# A nanobody at the helices and loops of an antidote protein

An aspartate sits in a loop just beyond two consecutive phenylalanines, placing a negative charge beside an aromatic patch. This site belongs to the plasmid maintenance system antidote protein of Syntrophus aciditrophicus, and the binder facing it is a nanobody. All structures and outcomes here come from computational prediction, with no laboratory measurement behind them.

Target sequence: MNQEVDMKDQSLTLTSPGKILYEKYMLPNGLSVSDLARNIDVSPEKINGIIDDRRAISADIALRLGEFFDVSPRMWLELQLDYSITKCSLNSPELSPASMEAVA

Starting nanobody: QVQLVESGGGLVQPRGSLRLSCAASGFTLSDYLVSWYRQAPGKEREMVSTIMRRGGRTNYSDSVKGRFTISRDNAKNTVYLHMNSLKPEDTAVYYCNALRGNLSPWGQGTQVTVSS

The two are predicted to dock like this:
């Protein structure tokens, strides 16, 4: 019996920073990947990687997104930080913060 | 209340010029990144030009670079698209969009037709 259903239910509430970028910032403004990439001077491959959750948002990208959208670069980095820790915990339960805190 | 209104579209001969205006009411347009998009019949909408907040850095798609110039007049709360050397493939409905955060007003569009 696999617990995949429980993992999928938890994963369904977990929203990547790239999904937030795409759905909350790009789509409402009619921005394609190529439009955004050109305007913030990065390759479209980096933007696709972030949207597809294959690439983390770096500080450099956070600064460029912050300028373009007039939001704090910190917002992007905090979204990425929280997401990365949570995703790692779900994929490696022995490393989860709850598992580590229980040992203490 | 919060509105963007495009104007200045029309019929023009090839190699002619036209100036589009995007005037804002109900908010201060200089706080926004402003973009011009266009949509030709049977094509997807495309971004053609962008001007950053407060009259900052500009950007152009390859298809219009060197022919179009975007500019901002903060005193008139208006952004302009100066289109020169117009070609039949520039025929489209042109829209402006004002962006700040994840909120953006859109205009209703203005038709530009370049005779073939």
């Amino acid at each position: 019996m696999n617990q995949e259903v429980d993992m999928k239910d938890q994963s369904l509430t977990l929203t990547s920073p790239g999904k937030i970028l795409y759905e909350k910032y790009m789509l409402p403004n009619g921005l394609s990947v190529s439009d955004l990439a050109r305007n913030i001077d990065v390759s479209p491959e980096k933007i696709n990687g972030i949207i597809d959750d294959r690439r983390a948002i770096s500080a450099d990208i956070a600064l460029r997104l912050g300028e373009f959208f007039d939001v704090s670069p910190r917002m992007w980095l905090e979204l990425q930080l929280d997401y990365s820790i949570t995703k790692c915990s779900l994929n490696s339960p022995e490393l989860s913060p709850a598992s580590m805190e229980a040992v203490a | 209340q919060v509105q963007l209104v495009e104007s200045g579209g029309g019929l023009v001969q090839p190699r002619g010029s036209l100036r589009l205006s995007c005037a804002a009411s109900g908010f201060t347009l200089s706080d926004y990144l402003v973009s011009w998009y266009r949509q030709a019949p049977g094509k997807e909408r495309e971004m053609v030009s962008t001007i950053m907040r407060r009259g900052g850095r500009t950007n152009y798609s390859d298809s219009v670079k060197g022919r179009f110039t975007i500019s901002r007049d903060n005193a008139k709360n208006t952004v302009y698209l100066h289109m020169n050397s117009l070609k039949p493939e520039d025929t489209a409905v042109y829209y402006c969009n004002a962006l700040r955060g994840n909120l953006s007003p859109w205009g209703q569009g203005t038709q530009v037709t370049v005779s073939s």

Numbering runs sequentially along each chain and follows no antibody scheme. The nanobody's three binding loops, CDR1 to CDR3, gather around the target's E67, F68, F69 and D70. CDR2 also reaches target R38 and N39, while CDR3 and the framework meet the stretch from Y25 to G30. Every replacement is in the binder, and each variant is made from and compared with the baseline, the best design so far.

## CDR3 and its neighbors along the aromatic patch

The binder bearing L33I and N102Q is predicted to fall far below the baseline. In the baseline, L33 of CDR1 rests against target F68, and N102 of CDR3 against target Y25. Isoleucine moves a branch closer to the backbone, and glutamine lengthens the amide's reach. Either could spoil a close fit, but the variant cannot be placed reliably on the target, so the cause stays open.

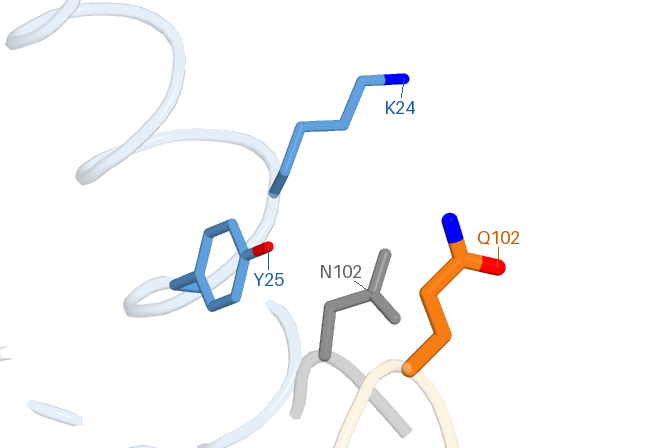
N102Q near target K24 and Y25, with the variant laid onto the earlier design's pose; the old side chain is gray, the new one orange and the target's residues blue. Dashes in these pictures mark polar contacts in a single prediction; the text counts only contacts that most of the models share.

Introduced together, R57K and G101N give a predicted affinity that is essentially conserved. In CDR2, R57 forms a salt bridge with target E67, whereas lysine finds no steady partner. In CDR3, N101 keeps the glycine's backbone hydrogen bond to target F69, and adds a hydrogen bond to Y25 and contact with V71. Loss and gain may cancel, and the baseline stays unchanged.

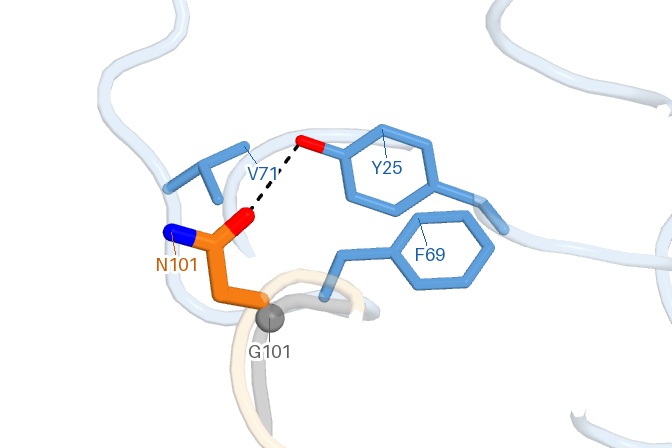
G101N with target Y25, F69 and V71.

The R100Y and N102L replacements, both in CDR3, severely compromise predicted affinity. R100 lies against target D70 and pairs with its charge, which tyrosine cannot do. Leucine puts a purely nonpolar group where N102 meets target Y25. No dependable complex emerges to show which change matters more.

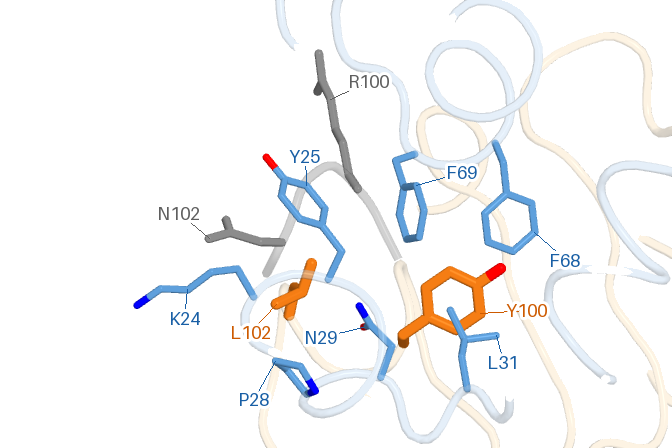
R100Y and N102L, laid onto the earlier design's pose, with target K24, Y25, P28, N29, L31, F68 and F69.

For D31R, R100M and S104Y together, the prediction is a plain regression from the baseline. D31 of CDR1 only grazes target D70, so an arginine there might seem a natural partner. However, methionine removes the charge that R100 offers D70, and tyrosine puts a large ring where S104 of CDR3 hydrogen-bonds to target N29. The variant's placement is too uncertain to separate these effects.

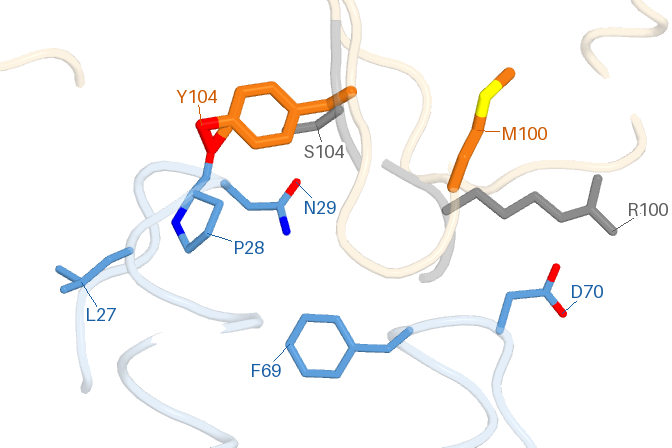
S104Y and R100M with target L27, P28, N29, F69 and D70.

The binder bearing L99M, N102T and S104H, all in CDR3, outperforms the baseline in prediction. M99 touches target N29, F68 and F69 as leucine did, and T102 keeps the contact with Y25. H104 trades the serine's hydrogen bond to N29 for contact with target P28, a proline whose ring suits a flat neighbor. The framework also gains contacts, M47 with target L31 and W106 with G30. A closer fit along this loop is a plausible reason, though no replacement can claim it alone. All three enter the baseline.

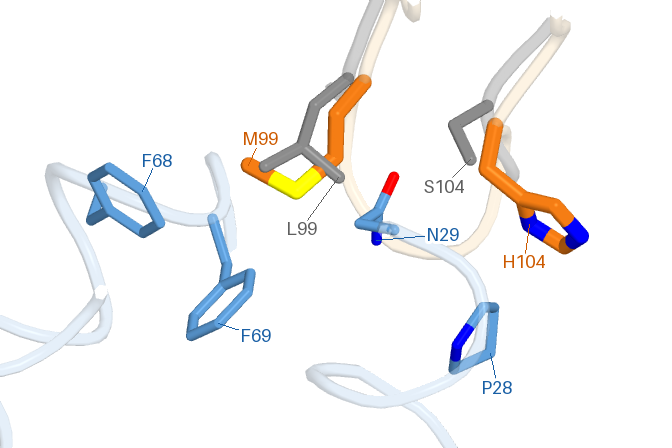
L99M and S104H with target P28, N29, F68 and F69.

## CDR2 and CDR3 across the width of the site

Introduced into this baseline, M52G and H104S give a predicted affinity that is greatly compromised. M52 of CDR2 lies across target E67 and F68. Glycine makes no lasting contact, and the binder's R57 also loses its salt bridge to E67. The restored S104 still touches target P28 and hydrogen-bonds to its backbone and to N29. Since that end stays engaged, the missing methionine is the likelier cause, although the reversion may contribute.

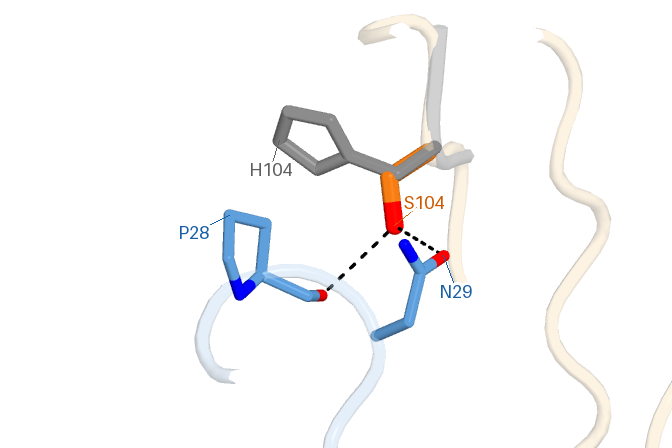
H104S with target P28 and N29.

The N59M and R100K replacements sharply reduce predicted affinity. N59 of CDR2 hydrogen-bonds to target R38 and nestles against R38 and N39, a polar role that methionine fills poorly. Lysine keeps the charge of R100 near target D70 but lacks arginine's broad, flat end. Either difference could matter, as the modelled complex is unreliable.

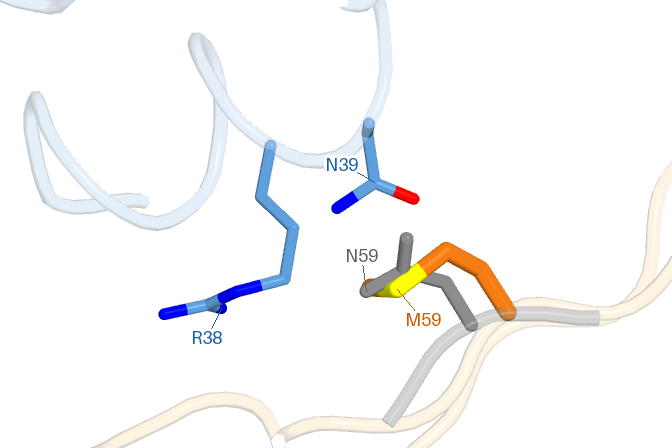
N59M with target R38 and N39.

With M99W and H104M, the computed result is a steep regression. Tryptophan puts a rigid double ring where M99 fits among target N29, F68 and F69, and methionine removes the ring that H104 presents to P28. Crowding at position 99 is a reasonable guess, but there is no trustworthy pose to confirm it.

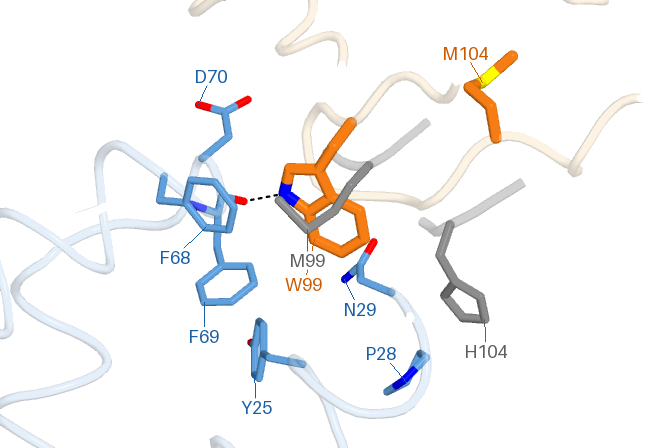
M99W and H104M with target Y25, P28, N29, F68, F69 and D70.

The binder bearing L33F, R53E and R100G is predicted to do far worse than the baseline. R53 of CDR2 hydrogen-bonds to the backbone of target E67 and F68 and forms a salt bridge with D70. Glutamate cannot donate those bonds and would face like charges. Glycine removes the other arginine beside D70, while phenylalanine adds bulk against F68. The variant finds no convincing position, and the blame cannot be divided.

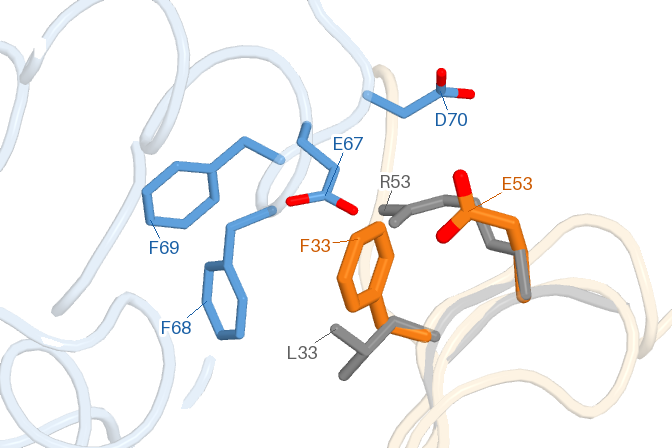
R53E and L33F, laid onto the earlier design's pose, with target E67, F68, F69 and D70.

## The polar margins at Y25 and N39

Introduced again, now alongside M99, T102 and H104, R57K and G101N give a predicted affinity that is improved. K57 gives up the salt bridge to target E67 and merely brushes N39. N101 again keeps the backbone bond to F69, hydrogen-bonds to Y25 and touches V71. This time the binder's N97 also comes against target N29. The same pair was neutral earlier, which suggests that its value depends on the surrounding CDR3 residues. Both replacements are carried forward.

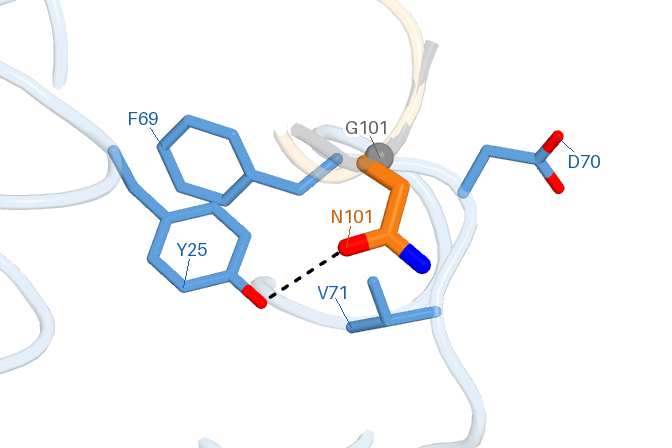
G101N with target Y25, F69, D70 and V71.

The T50S and L103E replacements boost predicted affinity. T50 of CDR2, hydrogen-bonded to target N39 in the starting design, hardly reaches it in the current baseline. Serine restores the bond, perhaps because its hydroxyl turns more freely without a neighboring methyl group. In CDR3, E103 only skims target N29, as leucine did. The binder's R100 loses its salt bridge with D70 but stays in contact. The restored bond is the most visible explanation, though the two changes are not tested apart. Both join the baseline.

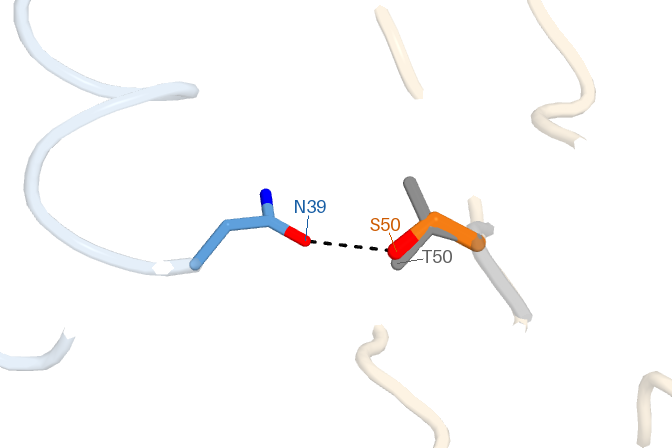
T50S with target N39.

## The surface from N39 to D70

For L33D, R53L and E103R, the prediction is a large regression. Aspartate places a charge where L33 meets the ring of target F68. Leucine lacks both the charge and the hydrogen-bond donors that R53 directs at target E67, F68 and D70. E103R reverses a charge at the fringe, near N29. The first two look the more costly on chemical grounds, but no reliable structure supports that reading.

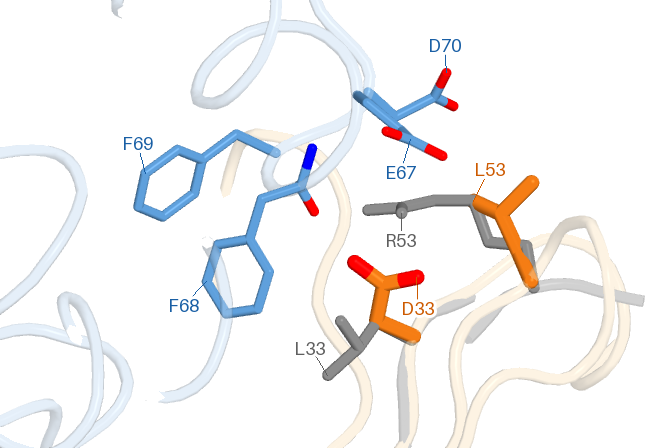
R53L and L33D, laid onto the earlier design's pose, with target E67, F68, F69 and D70.

The binder bearing R53Q and N59T falls far short of the baseline in prediction. Glutamine can donate hydrogen bonds, but it is shorter than arginine and cannot form a salt bridge with target D70. Threonine stays polar yet may not reach target R38 as N59 does. The pose is again uncertain, hinting that polarity alone is insufficient at one or both positions.

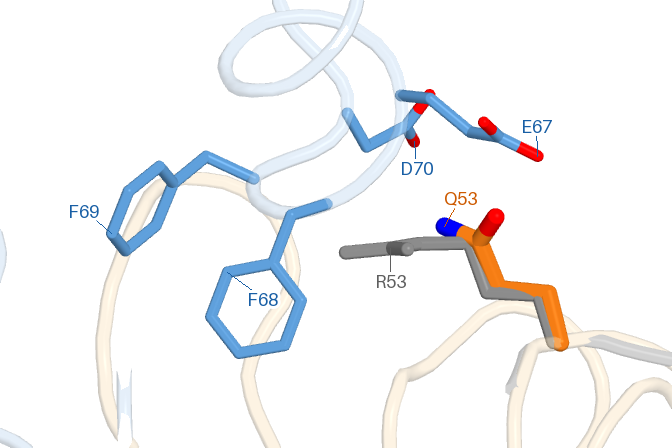
R53Q, laid onto the earlier design's pose, with target E67, F68, F69 and D70.

Introduced together, S50H and R53N give a predicted affinity that is much reduced. Histidine sets a ring where the small S50 bonds to target N39. Asparagine is neutral and probably too short to span the target's E67 and F68 backbone and D70, as R53 does. With no credible placement, either change may be responsible.

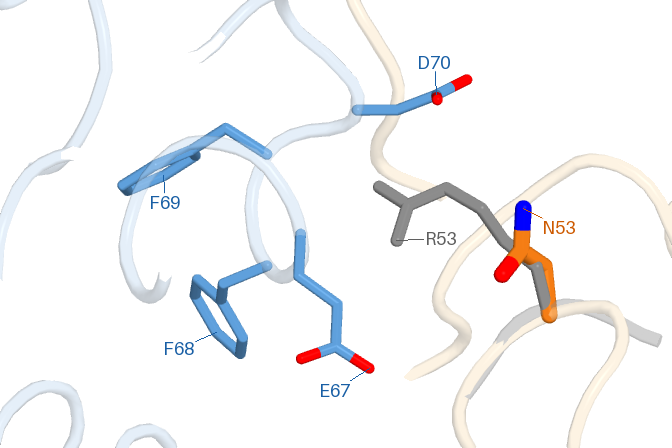
R53N, laid onto the earlier design's pose, with target E67, F68, F69 and D70.

The M99I and H104Y replacements heavily compromise predicted affinity. I99 still meets target N29, F68 and F69, and Y104 still meets P28, but the binder's M52 loses touch with F68. Isoleucine's early branch or tyrosine's larger ring may shift the fit, though the contacts explain little of so large a drop.

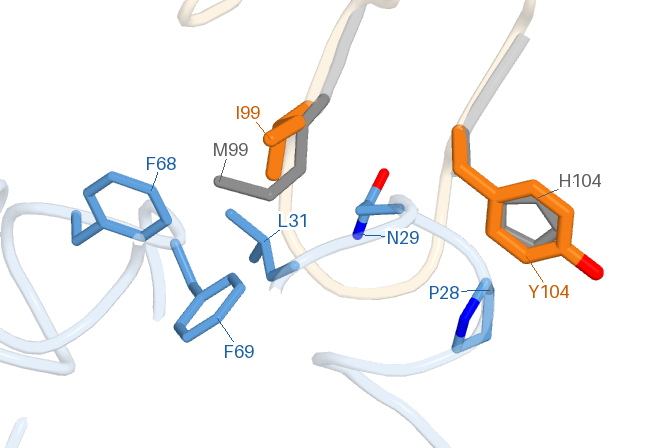
M99I and H104Y with target P28, N29, L31, F68 and F69.

With S50N and A98V, the computed outcome lies far below the baseline. Asparagine enlarges the side chain that bonds to target N39, and valine adds bulk at A98 of CDR3, which has only glancing contact with target N29. Both positions may be short of room, but the complex is too doubtful to tell.

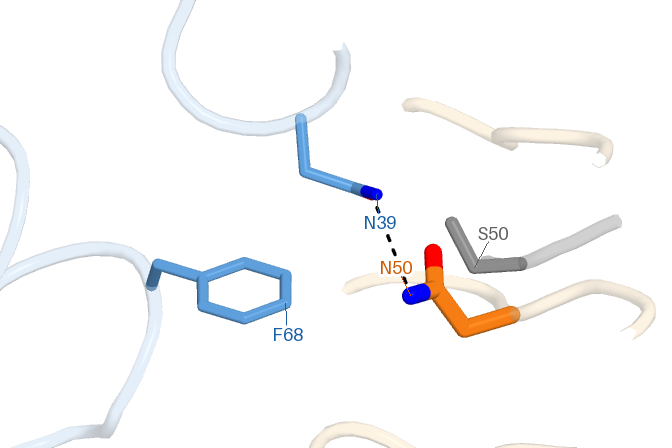
S50N with target N39 and F68.

## The assembled interface

The best design carries T50S, R57K, L99M, G101N, N102T, L103E and S104H. It is predicted to bind far better than the starting nanobody, and its interface is modelled with confidence.

Final nanobody: QVQLVESGGGLVQPRGSLRLSCAASGFTLSDYLVSWYRQAPGKEREMVSSIMRRGGKTNYSDSVKGRFTISRDNAKNTVYLHMNSLKPEDTAVYYCNAMRNTEHPWGQGTQVTVSS

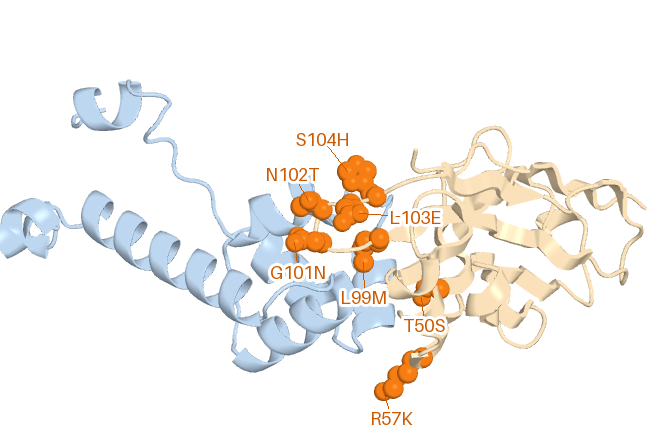
The whole final complex, with the target pale blue, the binder pale orange and the side chains that differ from the start as orange spheres.

## What this target asks of a binder

The predictions favor aliphatic and sulfur-bearing side chains over the target's F68 and F69, supplied by binder L33, M52 and M99. Beside them, they favor arginine at binder position 53, bonding to the backbone of E67 and F68 and pairing with D70. Every variant that replaces R53 or R100 fares worse, although always with other changes present. R100 remains against D70 without a salt bridge in the final model, and the bridge from position 57 to E67 appears dispensable.

At the margins, the predictions favor compact polar residues: binder S50 and N59 toward target N39 and R38, and binder N101 and T102 toward target Y25. The target's P28 to G30 loop is held by the binder's H104, N97, Y37 and W106.

The changes to avoid, judged from combined replacements, are removing either arginine near D70, stripping the side chain from position 52, enlarging position 50, and putting tryptophan or isoleucine at 99. Variants that alter L33 or N59, or place tyrosine or methionine at 104, are also predicted to bind less well.